Mutating a minibinder against a Bacteroidota periplasmic protein

The target was a periplasmic protein from Bacteroidota, or possibly one domain of it: MKKQLVLIALLLGSYSLVAQSLEGRIRVEGFRSGQVLRESVPVDLFKSFKQDKYKIQFSYKADQVGKRGIVLFDMKTTLIKDGKTIHQSSRKNWPWLPGDMYVPVEAFDLISALQKVAYSDMGRRLDFGGLEKNLSSGNYKIKLEMVPVGEIRGRIIPAEFSFRIE

The starting design was an 88-residue minibinder: MTKDEKLKLIASENFDEVFEKSMAIFEKYRQGDSKSPTPEAVEEIMQVIADASKEVAKEIGMEDAETIFKLKLHFLQHLLNKAAKLAQ

Computed backbone of the complex, before any changes:
């Protein structure tokens, strides 16, 4: 009886005593928000990231890090068309070290999300060497987030960038 | 070639074993068809990286904390790059 109450109190006390705090941001380098894009947008974006024309950079610092000097993040991709969220997904438990790291574009569901929207046929991947359906006309915004796993104080500023299809 | 560029190359040259061990750990803990690692898998994978970083630092005669951390960073960066491609 008392042993179980002490264990419960220790667990509750642990959650109340330590709150890990973070500060950081994601940047998409090289991309000019608001630009007009045209044909083969998912393919052209993927090629641009693979050629380092555009880069995703993640930087953070923490007052405390986990057992191995890392923090786990859920990597969220949100796609918004004309003010409406049309896709949202995440990949869970990705480890990142404090400081500056480059994020491969494949780590987010960004390209897969754009491919899915560009096709009416669900599940088909783009052939990056071939001409595929483009996105429909509209104003697109992409939000990339690093969401720390666990109880975290502070914020990671998301990357937001936009383009228009005419 | 800078010190960091040399360490990046050295990590790349020693990456195959780190990757092989890391994928075995990922599969050991895999839940269903998930392409996301479990926290348990990540903990063990990071131990593989830590051990490899210390081993390489010892082999090159540069066991200072900065060198070991940079090797960890380069190993983790390589692993994330390759894992991201496989998760598509």
């Amino acid at each position: 009886m008392k042993k179980q109450l002490v264990l419960i109190a220790l667990l509750l006390g642990s959650y109340s005593l330590v709150a890990q705090s973070l500060e950081g941001r994601i940047r998409v380098e090289g991309f000019r928000s608001g630009q007009v894009l045209r044909e083969s947008v998912p393919v052209d974006l993927f090629k641009s990231f693979k050629q380092d024309k555009y880069k995703i950079q993640f930087s953070y610092k923490a007052d405390q890090v986990g057992k191995r000097g890392i923090v786990l993040f859920d990597m969220k991709t949100t796609l918004i068309k004309d003010g409406k969220t049309i896709h949202q997904s995440s990949r869970k438990n990705w480890p990142w070290l404090p400081g500056d790291m480059y994020v491969p574009v494949e780590a987010f569901d960004l390209i897969s999300a754009l491919q899915k929207v560009a096709y009416s046929d669900m599940g088909r991947r783009l052939d990056f060497g071939g001409l595929e359906k483009n996105l429909s006309s509209g104003n697109y915004k992409i939000k990339l987030e690093m969401v720390p796993v666990g109880e975290i104080r502070g914020r990671i500023i998301p990357a937001e960038f936009s383009f228009r299809i005419e | 070639m800078t010190k960091d560029e040399k360490l990046k190359l050295i990590a790349s040259e020693n990456f195959d074993e780190v990757f092989e061990k890391s994928m075995a750990i990922f599969e050991k803990y895999r839940q269903g068809d998930s392409k996301s690692p479990t926290p348990e898998a990540v903990e063990e994978i990071m131990q593989v990286i830590a051990d490899a970083s210390k081993e390489v630092a010892k082999e090159i005669g540069m066991e200072d904390a900065e060198t070991i951390f940079k090797l960890k960073l380069h190993f983790l960066q390589h692993l994330l790059n390759k894992a991201a491609k496989l998760a598509q």

All structures and binding outcomes here were predicted by computation, not measured in an experiment.

The first round changed the binder's serine 36 to threonine, with the starting design as the baseline. Ser36 sat in a loop, resting against the target's Lys92 and hydrogen bonding to its backbone. The variant was predicted to bind far more weakly. It could not be placed reliably on the target. Threonine keeps the hydroxyl, so its extra methyl group may have crowded the site or disturbed the loop.

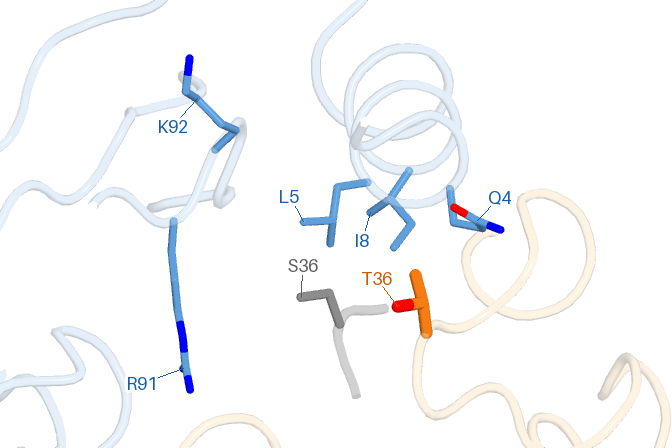
Serine 36 to threonine near the target's Arg91 and Lys92, with the old side chain in gray, the new one in orange and target residues in blue. These views use one predicted model apiece and draw its polar contacts as dashes; the discussion ignores those that don't recur across predictions.

Round two took glutamate 43 to lysine in the binder's second helix, where Glu43 formed a salt bridge with the target's Lys67. This was predicted to destabilize the complex severely, and the model gave no trustworthy arrangement of the two chains. Reversing the charge probably turned an attraction into a repulsion.

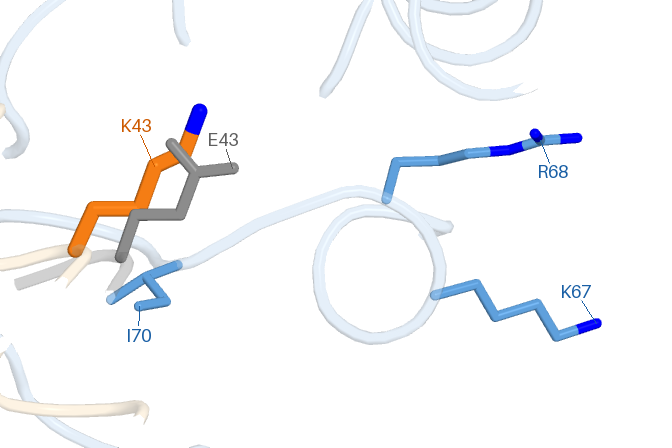
Glutamate 43 to lysine, beside the target's Lys67, Arg68 and Ile70.

Next came leucine 80 to serine, in the third helix. Leu80 lay against the target's Trp94, Pro95 and Trp96. Predicted binding was weaker than for the baseline, and the binder's position became uncertain. A small, polar serine would likely cover these rings poorly.

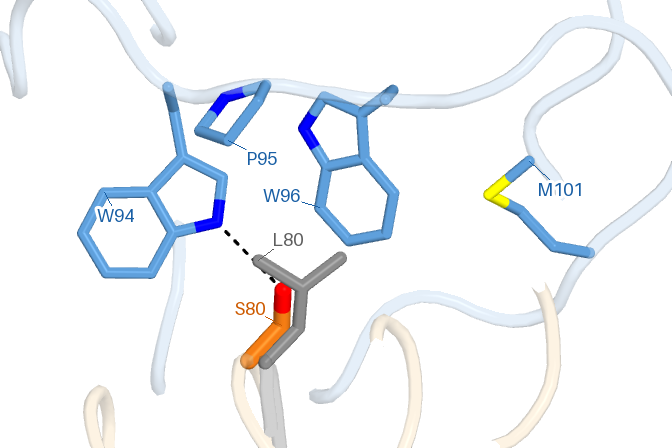
Leucine 80 to serine, with the target's Trp94, Pro95, Trp96 and Met101.

Round four changed glutamine 77 to aspartate. From the third helix, Gln77 touched the target's Met101 and hydrogen bonded to the backbone of Tyr102. The mutant was predicted to bind much more weakly, with no dependable bound structure. Aspartate is shorter, charged and lacks glutamine's amide, so it may have been unable to keep that bond.

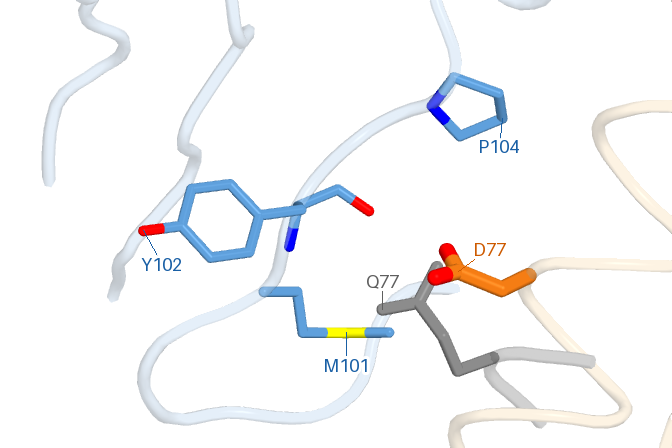
Glutamine 77 to aspartate, near the target's Met101, Tyr102 and Pro104.

In round five the mutation was valine 42 to phenylalanine, at a second-helix position that met the target's Leu72 and Pro95. A large destabilization was predicted. The modelled complex was too uncertain to read contacts from, but a plausible explanation is that the ring did not fit a space suited to valine.

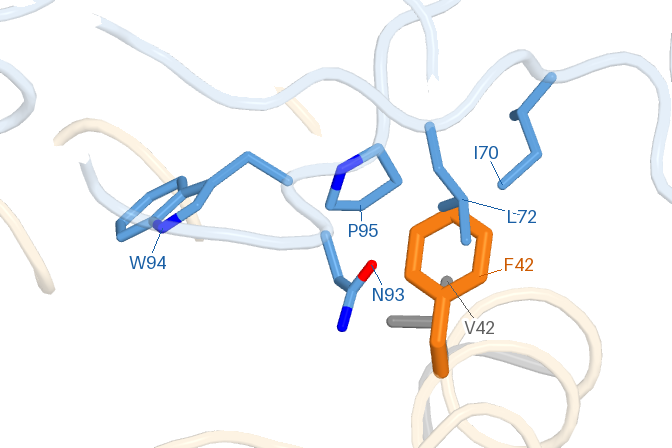
Valine 42 to phenylalanine, laid onto the earlier design's pose, with the target's Ile70, Leu72 and Pro95.

Round six tried leucine 76 to tyrosine in the third helix. Leu76 nestled among the target's Pro95, Leu97 and Met101. The variant was predicted to bind more weakly, and its placement was unreliable. This hydrophobic patch may have had trouble accommodating a larger side chain with a polar tip.

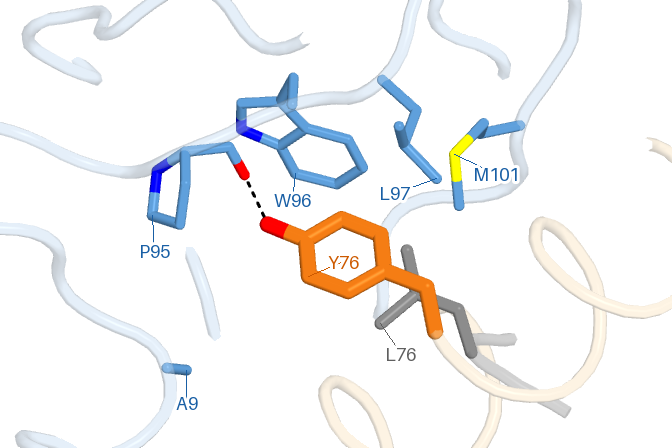
Leucine 76 to tyrosine, among the target's Pro95, Trp96, Leu97 and Met101.

Round seven changed alanine 84 to phenylalanine, further along the same helix. Ala84 touched the target's Trp94, Pro104, Glu106 and Ala107. This design was predicted to bind far more tightly, and it became the baseline. Phe84 kept those neighbours and also reached the target's Met75, Arg91 and Trp96, suggesting that the ring filled a largely hydrophobic hollow that alanine had left open. Elsewhere, the binder's Pro37 shifted its packing from the target's Asn93 to Trp94.

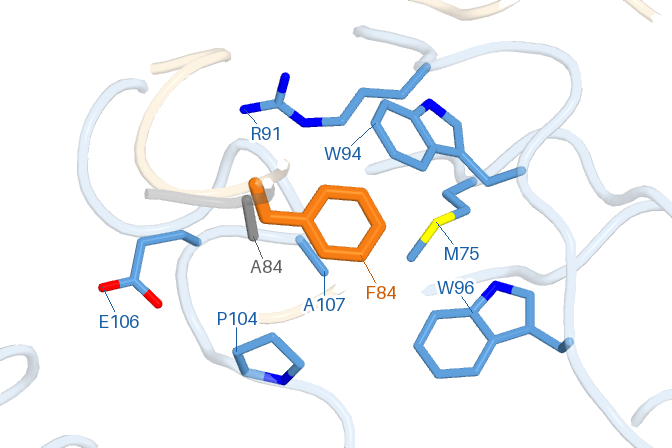
Alanine 84 to phenylalanine, with the target's Met75, Arg91, Trp94, Trp96, Pro104, Glu106 and Ala107.

With Phe84 carried forward, round eight changed leucine 80 to glutamate. Leu80 still lay on the target's Trp94, Pro95 and Trp96. The mutation was predicted to destabilize the complex greatly. Glu80 stayed against Trp94 and Pro95 but lost Trp96, and the binder's Leu73, Leu76 and Gln77 all parted from the target's Met101. Burying a charge is costly, and together with the serine result this pointed to a need for a hydrophobic side chain here.

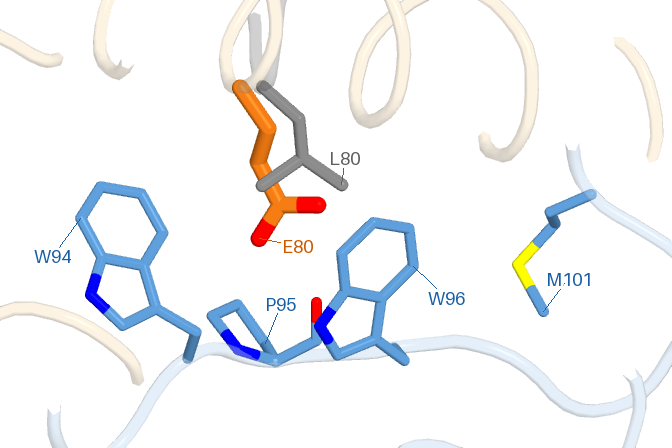
Leucine 80 to glutamate, beside the target's Trp94, Pro95, Trp96 and Met101.

Round nine took serine 36 to proline, at the loop position that hydrogen bonded to the backbone of the target's Lys92. Much weaker binding was predicted, and no convincing bound structure emerged. Proline removes the hydroxyl and restricts the backbone. Since threonine had also fared badly, the site seemed to need both serine's hydrogen bond and its compact shape.

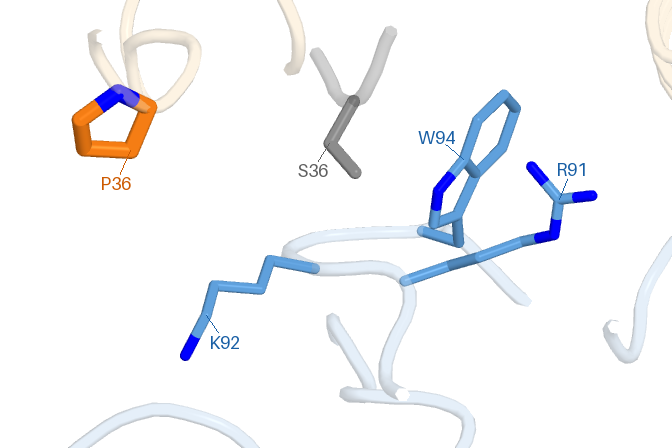
Serine 36 to proline, laid onto the earlier design's pose, near the target's Arg91, Lys92 and Trp94.

In round ten the change was leucine 73 to lysine, in the third helix, where Leu73 contacted the target's Leu97 and Met101. It was predicted to stabilize the complex, and Lys73 joined Phe84 in the baseline. The lysine kept the old contacts and added hydrogen bonds to the backbone of the target's Pro98 and Asp100, although the binder's Leu80 lost touch with the target's Pro95. Its long carbon chain probably stood in for leucine while its amino group reached carbonyl oxygens at the edge of the patch.

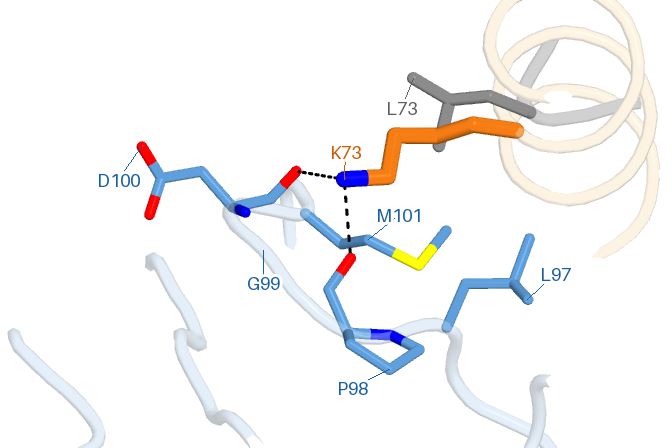
Leucine 73 to lysine, alongside the target's Leu97, Pro98, Gly99, Asp100 and Met101.

Round eleven changed glutamate 43 to aspartate. In the current baseline, Glu43 made its salt bridge with the target's Arg68. Predicted binding was about the same, so glutamate stayed. Asp43 lay against the target's Lys67 and Arg68, formed salt bridges with both, and hydrogen bonded to Arg68 through its own backbone. Set beside the lysine result at this position, this suggested that negative charge mattered more than length.

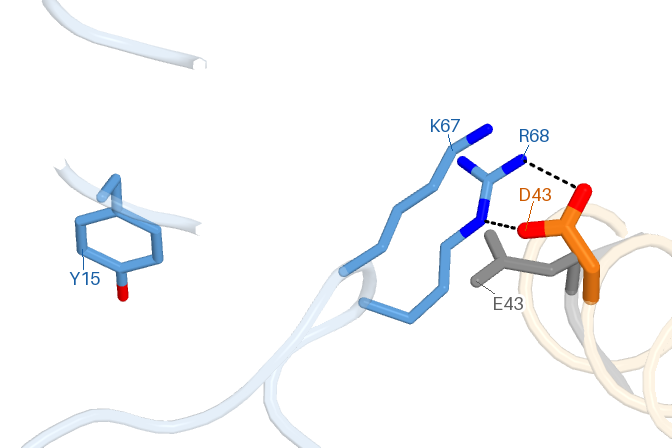
Glutamate 43 to aspartate, with the target's Lys67 and Arg68.

Alanine 87 to leucine followed, at the end of the third helix, where Ala87 only grazed the target's Arg91. The predicted stability of the complex hardly moved, and the baseline was kept. Leu87 leaned on the target's Trp94, and its backbone hydrogen bonded to Arg91. Contacts so near the chain's end may be too mobile to add much.

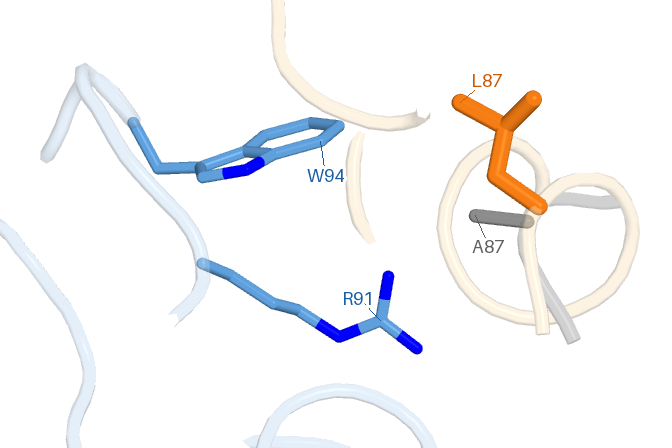
Alanine 87 to leucine, near the target's Arg91 and Trp94.

Round thirteen changed glutamine 88 to serine at the binder's C terminus, which rested on the target's Glu106. The variant was predicted to bind about as tightly as the baseline and was not adopted. Ser88 also touched Glu106, so glutamine's longer side chain apparently offered nothing special.

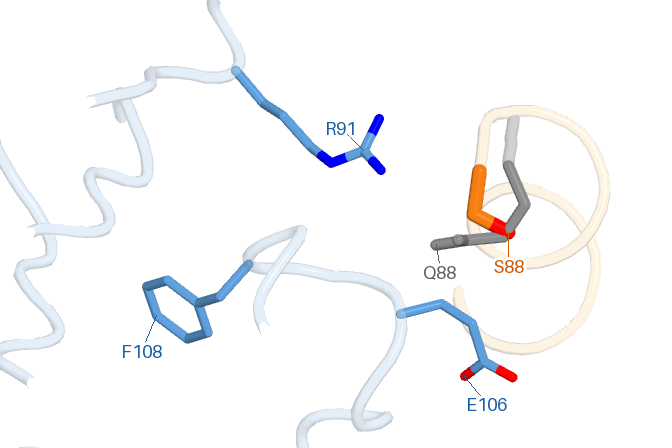
Glutamine 88 to serine, with the target's Arg91, Glu106 and Phe108.

Round fourteen took glutamine 31 to glutamate, in a binder loop. Gln31 had no lasting contact with the target. Predicted binding was essentially unchanged, and the baseline stood. Glu31 found no steady partner either, and was probably too distant for its charge to matter.

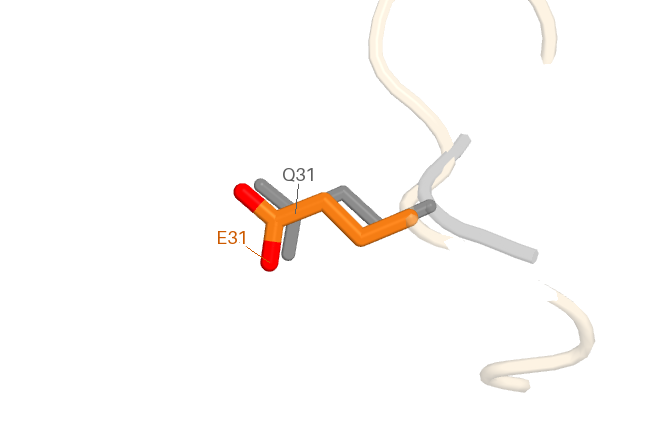
Glutamine 31 to glutamate, with no target residue close enough to be drawn.

Round fifteen tried alanine 87 to tryptophan, again replacing the small residue that brushed the target's Arg91. The mutation was predicted neither to stabilize nor to destabilize the complex appreciably, so alanine remained. Like leucine, Trp87 met the target's Trp94 and hydrogen bonded to Arg91 through its backbone, while the binder's Lys85 lost contact with the target's Glu106. The position seemed to have room for bulk without rewarding it.

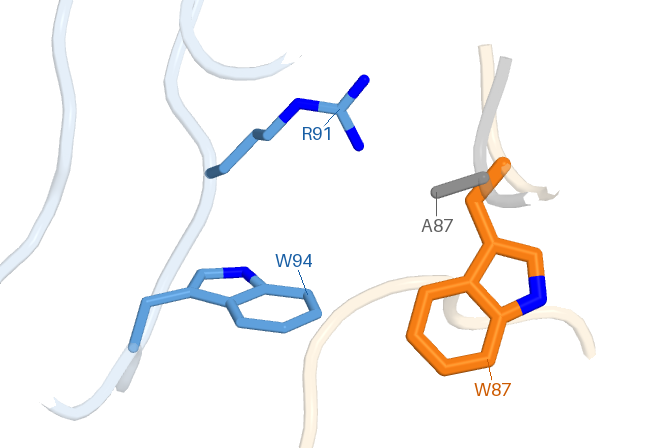
Alanine 87 to tryptophan, beside the target's Arg91 and Trp94.

In round sixteen the mutation was glutamine 77 to asparagine. Gln77 lay against the target's Met101 and Tyr102 and hydrogen bonded to the latter's backbone. The design was predicted to bind more weakly. Asn77 made no consistent contact with the target. The binder's Lys73 also lost its bond to the target's Asp100, and Leu76 left Met101, though Leu80 regained Pro95. Asparagine keeps the amide but, like aspartate, is a carbon shorter than glutamine, so reach was likely a problem for both.

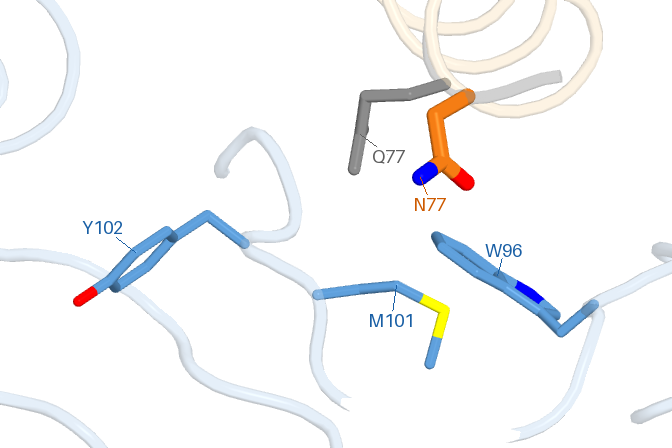
Glutamine 77 to asparagine, near the target's Trp96, Met101 and Tyr102.

Round seventeen changed lysine 85 to glutamate in the third helix. Lys85 touched the target's Glu106 and sat near the positive charge of the target's Lys50. Little change in binding was predicted, and lysine was retained. Glu85 formed a salt bridge with Lys50 but brought a negative charge close to Glu106, so the gain and the penalty may have cancelled.

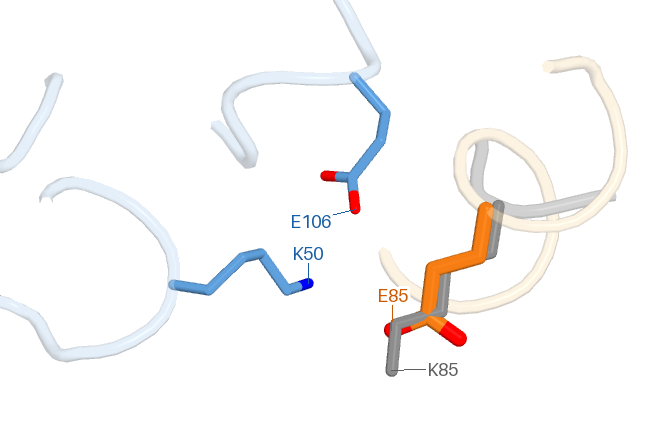
Lysine 85 to glutamate, with the target's Lys50 and Glu106.

Round eighteen took leucine 76 to asparagine. In the baseline, Leu76 contacted the target's Pro95, Trp96, Leu97 and Met101. The complex was predicted to be far less stable. Asn76 kept only Leu97. The binder's Lys72, Gln77 and Phe84 lost their packing against the target's Leu97, Tyr102 and Pro104 respectively, while its Met46 picked up Pro95. A polar amide probably suited this patch poorly, and the tyrosine result also fitted a preference for a nonpolar residue of leucine's size.

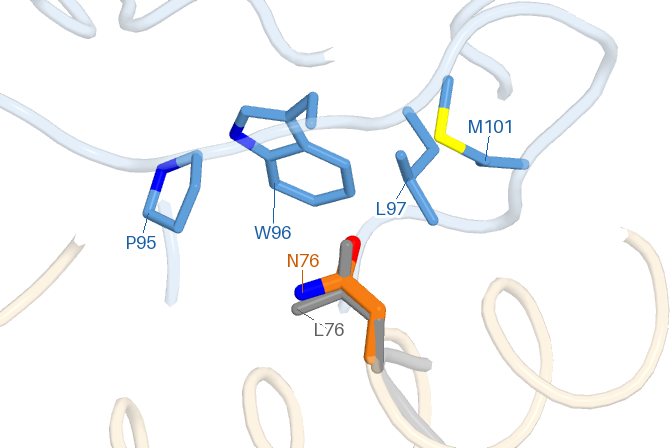
Leucine 76 to asparagine, among the target's Pro95, Trp96, Leu97 and Met101.

The best design overall was the one from round ten, which combined alanine 84 to phenylalanine with leucine 73 to lysine. It was predicted to bind far more tightly than the starting design, and its interface was modelled with confidence.

Its sequence was: MTKDEKLKLIASENFDEVFEKSMAIFEKYRQGDSKSPTPEAVEEIMQVIADASKEVAKEIGMEDAETIFKLKKHFLQHLLNKAFKLAQ

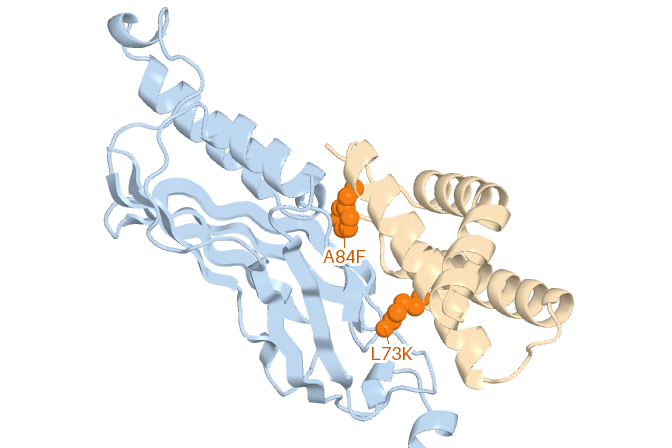
The whole final complex, with the target in pale blue, the binder in pale orange and the mutated side chains, Lys73 and Phe84, as orange spheres.

Against this target, the predictions favored a binder that laid its third helix along the largely hydrophobic stretch from Trp94 to Pro104. On the binder, that meant leucines at 76 and 80 and an aromatic ring at 84, reaching toward the target's Met75 and Trp96. Beside them, the predictions favored polar side chains long enough to bond to the target's backbone: Lys73 for Pro98 and Asp100, and Gln77 for Tyr102. Outside that helix, they favored serine at 36 against the target's Lys92, a compact hydrophobic residue at 42, and either acidic residue at 43 facing the target's Lys67 and Arg68.

The changes to avoid, by the same predictions, were polar or charged replacements for the leucines at 76 and 80, large rings at 42 or 76, a shorter side chain at 77, a positive charge at 43, and threonine or proline at 36. Binder positions 31, 85, 87 and 88 tolerated the mutations tried, but gained no clear predicted affinity even where new contacts appeared.